# Side-chain changes in a minibinder against a palmitoyl-protein hydrolase

Target, a palmitoyl-protein hydrolase from Bilateria (possibly a single domain): MDQENTSFSVKLYIYDLSKGMARQLSSVMLGKQLDGIWHTAVVIHGEEFFYGGEGISSCPPGGTFLGHPDSVVDLGETEVTDDLFMNYLTSLGESTYSAESYKLFEHNCNTFSNEVAQFLTGRKIPSYITDLPSEVLSTPFGQALRPLLDSVAITPPGSNSINGRYGQR

Starting binder, 63 residues: SKSEAGAVLIMMYTHLNVLKRKVEFYRRNGMDEEADRYQRKYDRLAKEAEEFYNAFYERYLKQ

Backbone model:
Amino acid sequence: MDQENTSFSVKLYIYDLSKGMARQLSSVMLGKQLDGIWHTAVVIHGEEFFYGGEGISSCPPGGTFLGHPDSVVDLGETEVTDDLFMNYLTSLGESTYSAESYKLFEHNCNTFSNEVAQFLTGRKIPSYITDLPSEVLSTPFGQALRPLLDSVAITPPGSNSINGRYGQR
Amino acid sequence: SKSEAGAVLIMMYTHLNVLKRKVEFYRRNGMDEEADRYQRKYDRLAKEAEEFYNAFYERYLKQ
Repeated sequence: MDQENTSFSVKLYIYDLSKGMARQLSSVMLGKQLDGIWHTAVVIHGEEFFYGGEGISSCPPGGTFLGHPDSVVDLGETEVTDDLFMNYLTSLGESTYSAESYKLFEHNCNTFSNEVAQFLTGRKIPSYITDLPSEVLSTPFGQALRPLLDSVAITPPGSNSINGRYGQR
Repeated sequence: SKSEAGAVLIMMYTHLNVLKRKVEFYRRNGMDEEADRYQRKYDRLAKEAEEFYNAFYERYLKQ
């Protein structure tokens, strides 16, 4: 009988896309503290998984243009195997997490990471990451500029597209 | 409001930084076509951010 490790470590990589600018500028420009503008990815089975404007993607851990994460959170362990996880991600990519579904504020890399974390471990990602979009979404200017801002997405060179068959128009 | 417009500017500057890092990454890896594509996206957003900042300055900071 094969003995197989049925438990797999799940990590959350957290990146501040503003590289500290949000923290430095927010008190002057917003009148309240904003500690960062966050991108997150889930690391399991030796790969980093994330969602952006081109859909769900993967790469070796730390393999995106963002490099080393600013922090890492231990999300616990899962019994979900690599094959089951890939089937799950394919299903998400064909439904709610297609490239066309990306929305900078409401349906982004962090909503994806939060959903995947809950699927794998039953835990949510830290709330400060998911709270940020609500403050930005309240701005009329953010709503007016959404089409331009939505065109900016995280797409690492050499990443594997989970649902990369989209050559549709 | 000032704080709403300020949030948009912070988001625009954040995205400009992301695009700049993508260009640098693609250039470093010899992927010039991809780098050029992101450079054009950067240039468009930079123009929009400048125009937005100028309107923000006239409305909220000029005084």

The site combined a largely hydrophobic helical surface (target M21, L25, M29, L30, F141, L145 and L148) with loops bearing target L17, S18, K19, I37 and F65. The binder laid its first helix across this surface, with a few further contacts from its second. All structures and binding outcomes here came from computation, and none from experiment.

A script chose the mutations, all in the binder. Each step applied three together to the running best, so no outcome could be assigned to one alone.

## 1. S1L/L19M/E48W

S1L/L19M/E48W ranked worse than the starting design. Binder S1 and L19 had made no steady contact with the target, while E48, on the second helix, had rested against target L148. A bulky tryptophan may have fitted poorly there, but the model could not place the variant reliably.

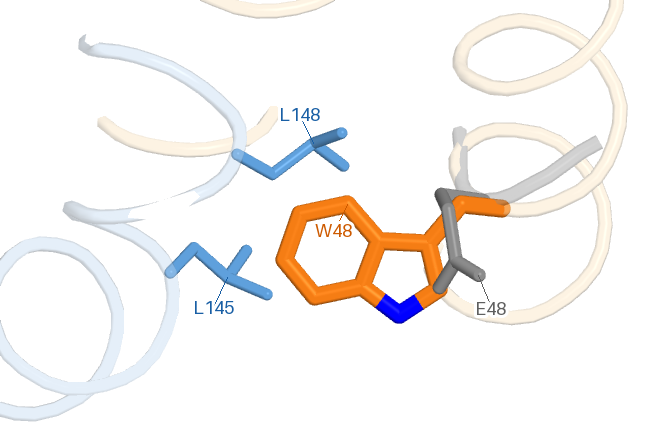
Binder E48W, overlaid on the earlier pose near target L145 and L148, with the old side chain gray, the new one orange and target residues blue. The close-ups each come from a single predicted structure, whose polar contacts are dashed; only those that persist from model to model count as bonds in the text.

## 2. E4T/A5Y/Y26R

E4T/A5Y/Y26R was less likely to bind, by the model. Near the start of the first helix, binder E4 had touched target T139 and P140, and A5 had met target F141; Y26 had no steady partner. Tyrosine needs much more room than alanine, so crowding was possible, though the variant's position remained uncertain.

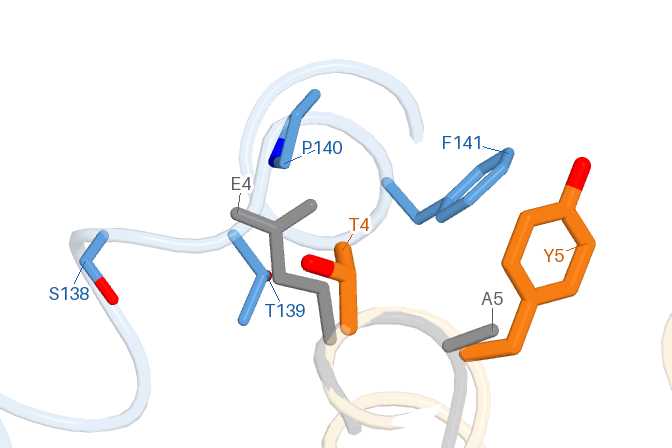
Binder E4T/A5Y, overlaid on the earlier pose beside target T139, P140 and F141.

## 3. L9E/I10V/E48L

L9E/I10V/E48L was predicted to destabilize the complex. Binder L9 had lain against target M29, I10 against target A22, L25, M29 and L30, and E48 against target L148. No dependable pose emerged. Adding a charge beside this nonpolar patch while shortening the isoleucine could have outweighed any benefit from leucine at 48.

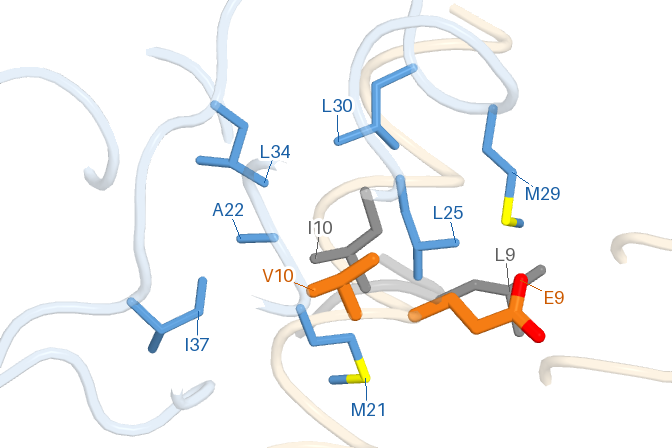
Binder I10V/L9E with target A22, L25, M29 and L30.

## 4. A7I/L9F/M11R

Predicted affinity fell with A7I/L9F/M11R. Binder A7 had grazed target L30, L9 had contacted target M29, and M11 had leaned on target I37. The mutations enlarged two side chains and charged a third, plausibly a poor match for a close hydrophobic fit, although the new arrangement was unresolved.

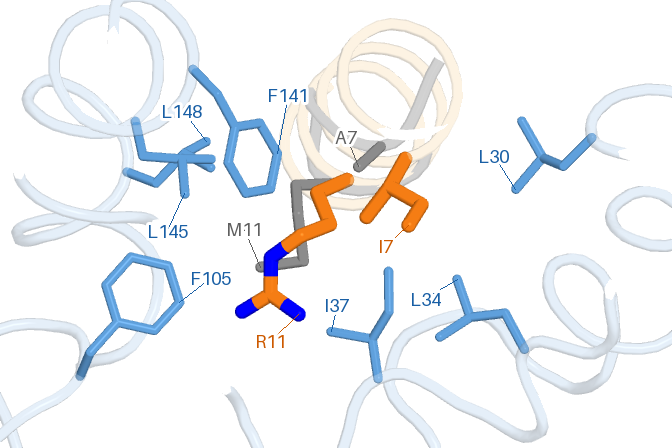
Binder M11R/A7I among target L30, I37, F141 and L145.

## 5. I10N/M11V/F56P

I10N/M11V/F56P was predicted to be severely damaging, and the model found no convincing placement. Polar asparagine replaced the isoleucine that had met target L25, M29 and L30, and valine shortened the side chain facing target I37. Proline removed the ring beside target M29 and may also have distorted the binder's second helix.

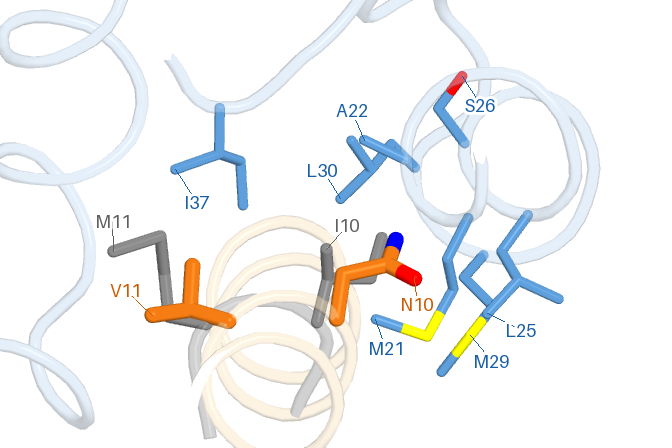
Binder I10N/M11V, overlaid on the earlier pose near target L25, M29, L30 and I37.

## 6. S3Y/T14N/F25M

S3Y/T14N/F25M ranked far worse. Binder S3 had adjoined target L30, T14 had nestled among target L17, S18 and I37, and F25 had covered target F65 and P157. Losing threonine's methyl group and phenylalanine's ring could have loosened both of the latter contacts, but the complex was too uncertain to tell.

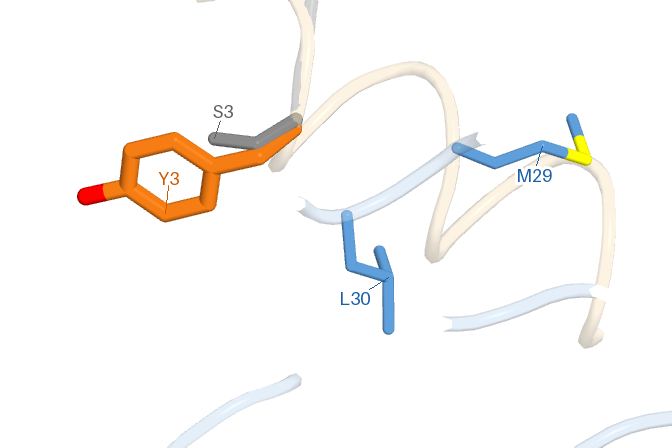
Binder S3Y, overlaid on the earlier pose next to target M29 and L30.

## 7. H15Y/M31Y/K41T

H15Y/M31Y/K41T was predicted to be tolerated, ranking about level with the starting design, which remained the running best. Binder H15 had contacted target L104 and V152, whereas Y15 found no steady partner. Loop position 31 still brushed target P157, and position 41 lost a faint contact with target S151. The histidine's contacts therefore appeared dispensable.

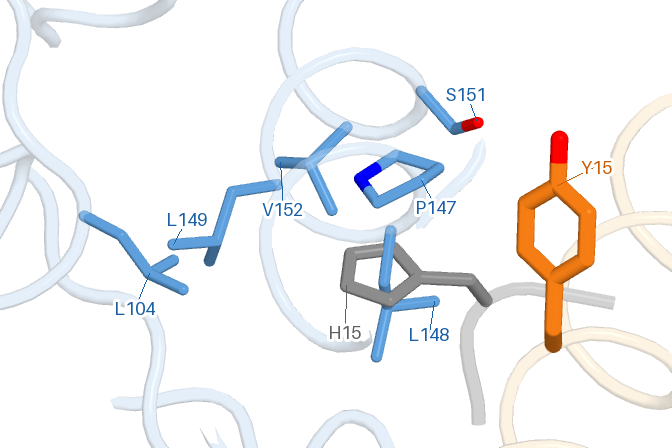
Binder H15Y near target L104, L148 and V152.

## 8. V8R/H15R/N17A

V8R/H15R/N17A was predicted to stabilize the complex greatly and became the running best. Binder position 15 exchanged target L104 and V152 for L148, a reminder that arginine's hydrocarbon stem can rest on a leucine while its charged tip stays hydrated. Binder R8 gave up valine's glancing contacts around target F141 and L145, A17 only skimmed target L17, K19 and M21, and E4 left target T139.

These modest shifts did not account for so large a gain. Alanine favors helices more than asparagine does, and arginine more than valine, so a steadier first helix may have contributed.

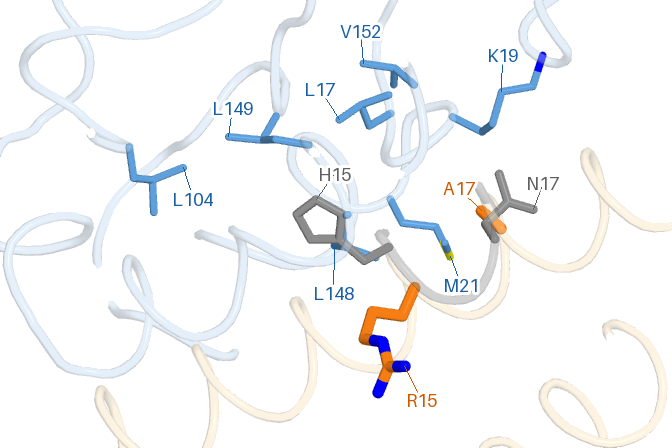
Binder H15R/N17A with target L17, K19, M21 and L148.

## 9. V18T/R21Q/Y26F

V18T/R21Q/Y26F was less likely to bind than the step 8 design, by the model. Binder R21 had hydrogen-bonded to the backbone of target L17 and lain against target K19, F65 and L66; glutamine kept only F65. Binder T18 held target F65 but lost valine's contact with target L17, and R15 slipped off target L148. Together these losses apparently outweighed a closer contact between binder F26 and target I154, and the removal of a like charge beside target K19.

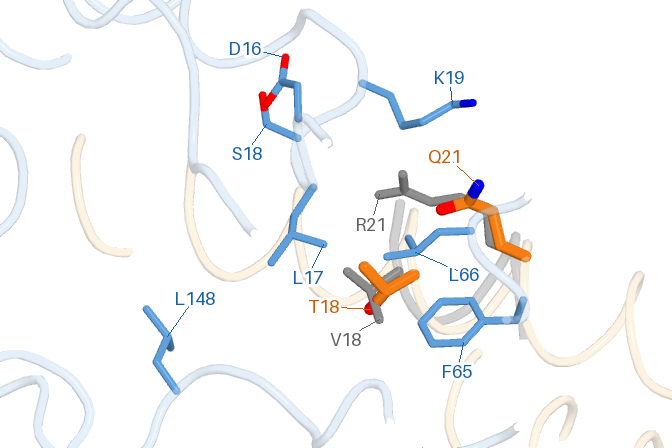
Binder R21Q/V18T beside target L17, K19, F65 and L66.

## 10. I10F/R15M/R21F

Predicted affinity dropped sharply with I10F/R15M/R21F, and no trustworthy pose remained. Phenylalanine may have been too large for the space binder I10 filled among target L25, S26, M29 and L30, and at 21 its ring could not hydrogen-bond to the target backbone. Methionine's effect on the contact with target L148 was unknown.

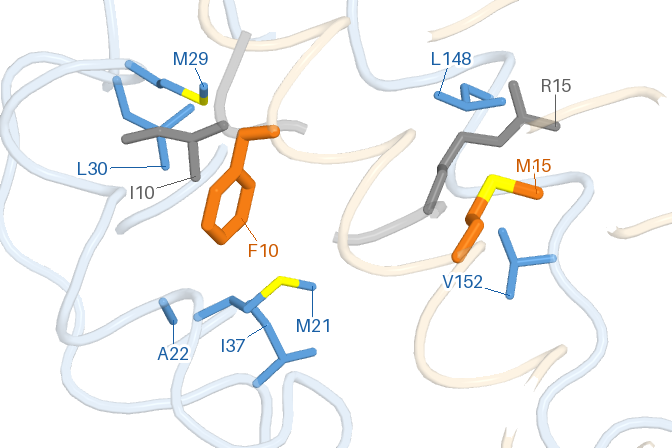
Binder I10F/R15M with target M29, L30, I37 and L148.

## 11. L9I/T14P/F56Y

L9I/T14P/F56Y was predicted to destabilize the complex severely, leaving its geometry in doubt. The changes at binder L9 and F56, both neighbors of target M29, were conservative. Proline was the likelier cause: lacking a backbone NH, it could have kinked the first helix just where binder T14 had met target L17, S18, I37 and L148.

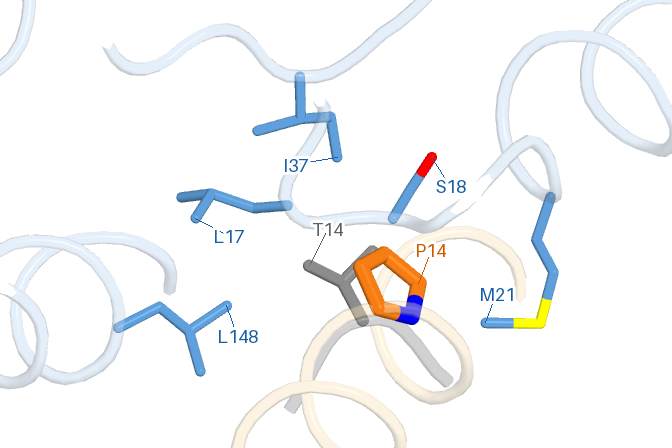
Binder T14P, overlaid on the earlier pose among target L17, S18, I37 and L148.

## 12. Y26D/N54D/A55D

Y26D/N54D/A55D was predicted to be advantageous and became the running best. None of the three aspartates held a steady target contact, and of their predecessors only Y26 had even grazed the target, at I154. Binder M11, T14 and K22 also lost contacts with target A144, L148 and S151, respectively. The contacts thus offered no explanation; the added negative charge may have acted indirectly.

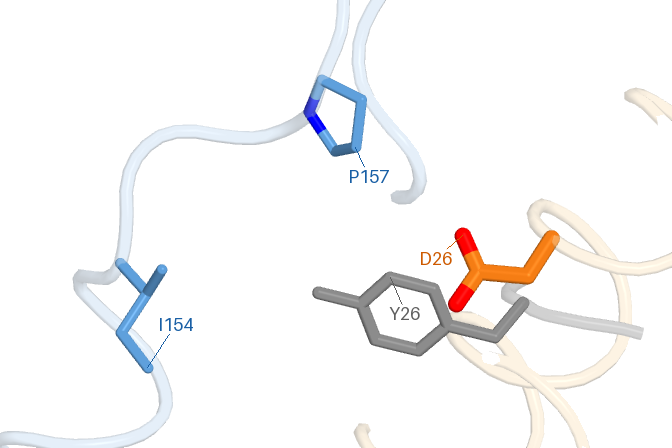
Binder Y26D near target I154 and P157.

## 13. A7L/K22R/D26L

A7L/K22R/D26L ranked worse than the step 12 design. Binder L7 kept alanine's contact with target F141 and added target L30, R22 met target F65 as lysine had, and position 26 still had no steady partner. The contacts did not explain the decline, although leucine at 26 may have left hydrophobic surface unprofitably exposed.

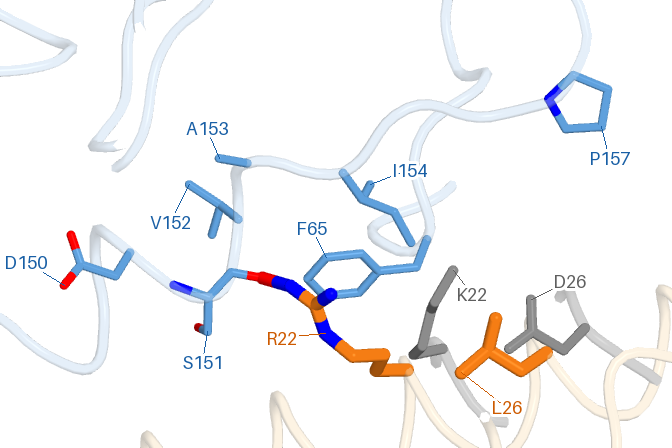
Binder K22R/D26L near target F65, I154 and P157.

## 14. G6V/R21D/M31S

G6V/R21D/M31S was much less likely to bind, by the model. Binder D21 formed a salt bridge with target K19 but surrendered arginine's hydrogen bond to the target L17 backbone. Binder V6 pressed against target L25, M29 and L30, which glycine had at most brushed, while position 31 stayed clear.

The pose shifted. Binder I10, M11 and T14 gained target F141, P147 and L148, respectively, but L9 left target M29, I10 left target S26, and K2 lost its hydrogen bond to the target V28 backbone. Valine may have wedged the helix out of place, at a cost the salt bridge did not repay.

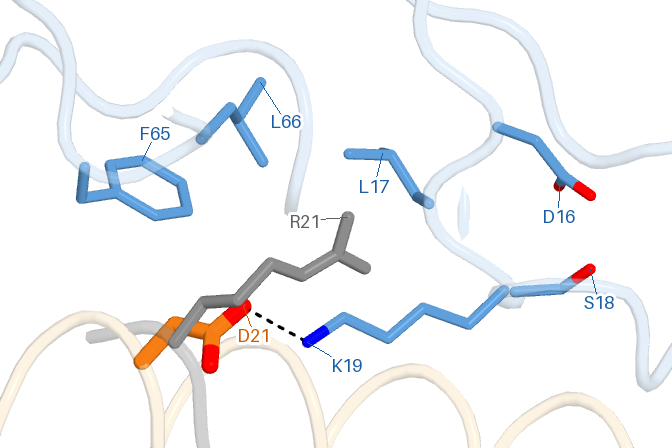
Binder R21D with target L17, K19 and F65.

## 15. A17Q/V18R/R21I

A17Q/V18R/R21I was predicted to be highly damaging, and the model could not settle on a placement. Binder A17 had lightly touched target L17 and S18, and V18 had fitted against target L17 and F65. Longer polar side chains may have crowded this region, while isoleucine at 21 could not supply the hydrogen bond to the target backbone.

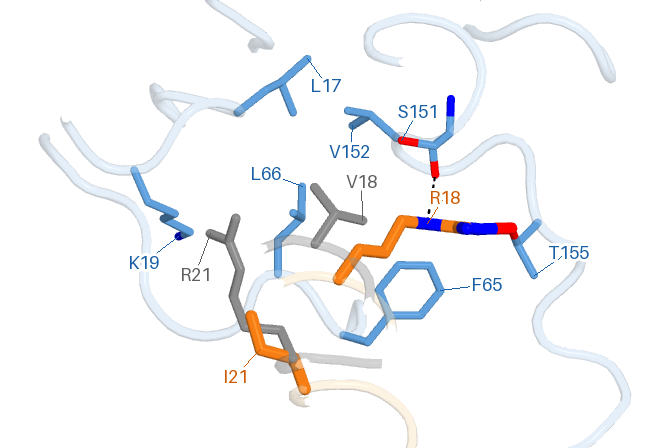
Binder R21I/V18R near target L17, K19, F65 and L66.

## 16. Y13F/A17G/L61E

With Y13F/A17G/L61E, predicted affinity fell steeply. Binder F13 retained target M21 but lost tyrosine's contact with target L25, and the slight contacts of A17 and L61, the latter with target V28, disappeared. As the binder moved, K2 lost its hydrogen bond, R21 stopped resting on target L17, and Y53 left target M29. Glycine may have loosened the helix, though the missing hydroxyl or new charge could also have mattered.

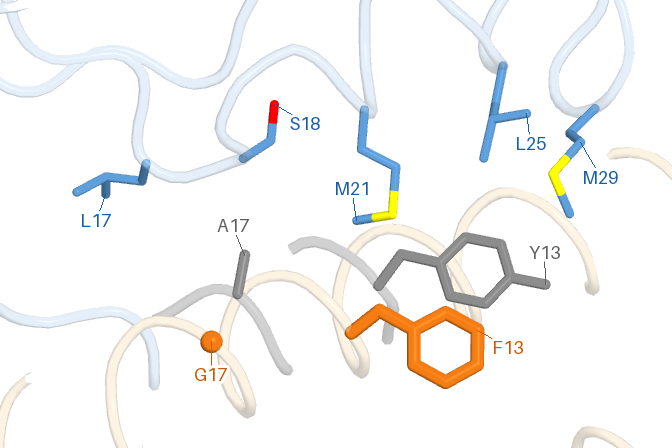
Binder Y13F/A17G with target L17, S18, M21 and L25.

## 17. K22W/D26V/L61W

K22W/D26V/L61W ranked far worse and yielded no credible pose. Binder K22 had lain along target F65, D26 had no steady partner, and L61 had just reached target V28. The tryptophans may have been too bulky for these positions, and valine again removed the charge at 26.

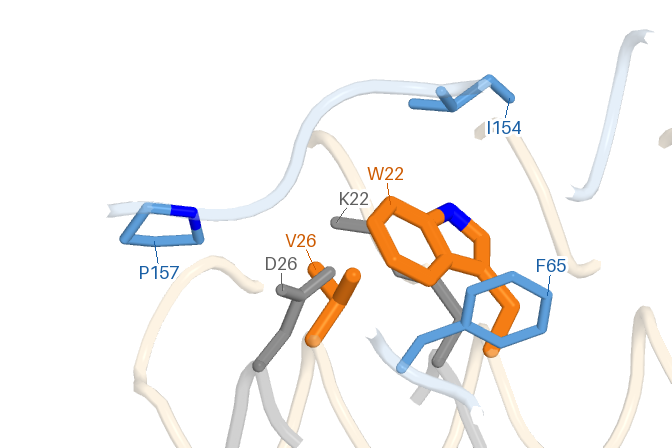
Binder K22W/D26V near target F65, I154 and P157.

## The final design and what the target asks of a binder

The best design overall came from step 12 and carried V8R/H15R/N17A/Y26D/N54D/A55D. It ranked far better than the start, with a confidently predicted interface.

Final binder: SKSEAGARLIMMYTRLAVLKRKVEFDRRNGMDEEADRYQRKYDRLAKEAEEFYDDFYERYLKQ

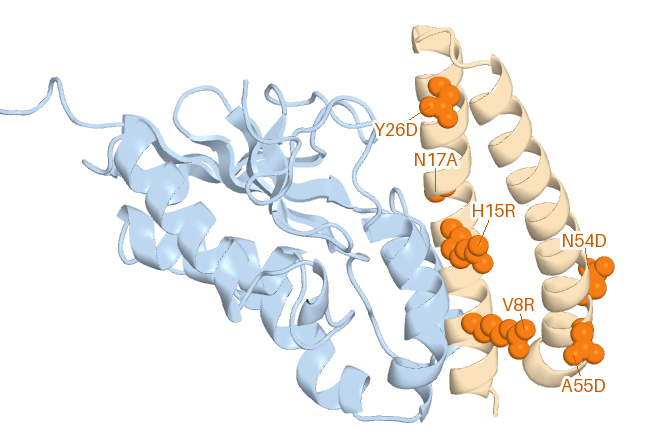
The final complex, with the target pale blue, the binder pale orange and side chains that differ from the start as orange spheres.

The predictions favored an intact first helix with a closely fitted, mostly nonpolar face. Medium-sized hydrophobic side chains served at binder L9 and I10, against the target M29 and L30 patch, and at M11, against target I37, L145 and L148. Binder Y13 covered target M21 and L25, while aromatic Y53 and F56 supported target M29 from the second helix. Small residues were favored at binder G6, A7 and A17, and compact branched ones at T14 and V18, beside target L17.

Long basic side chains suited the margins. Binder R15 rested on target L148, and K22 joined aromatic F25 on target F65. Binder K2 and R21 hydrogen-bonded to the target backbone, and every variant replacing R21 ranked lower, despite its proximity to positively charged target K19. Charged residues were also favored at binder positions 8, 26, 54 and 55, which lacked steady contacts.

Since mutations always came in threes, these preferences remained inferences. The predictions argued against proline or new glycine within the helices, charge or strong polarity at binder positions 9 to 11, and extra bulk where the fit was already close.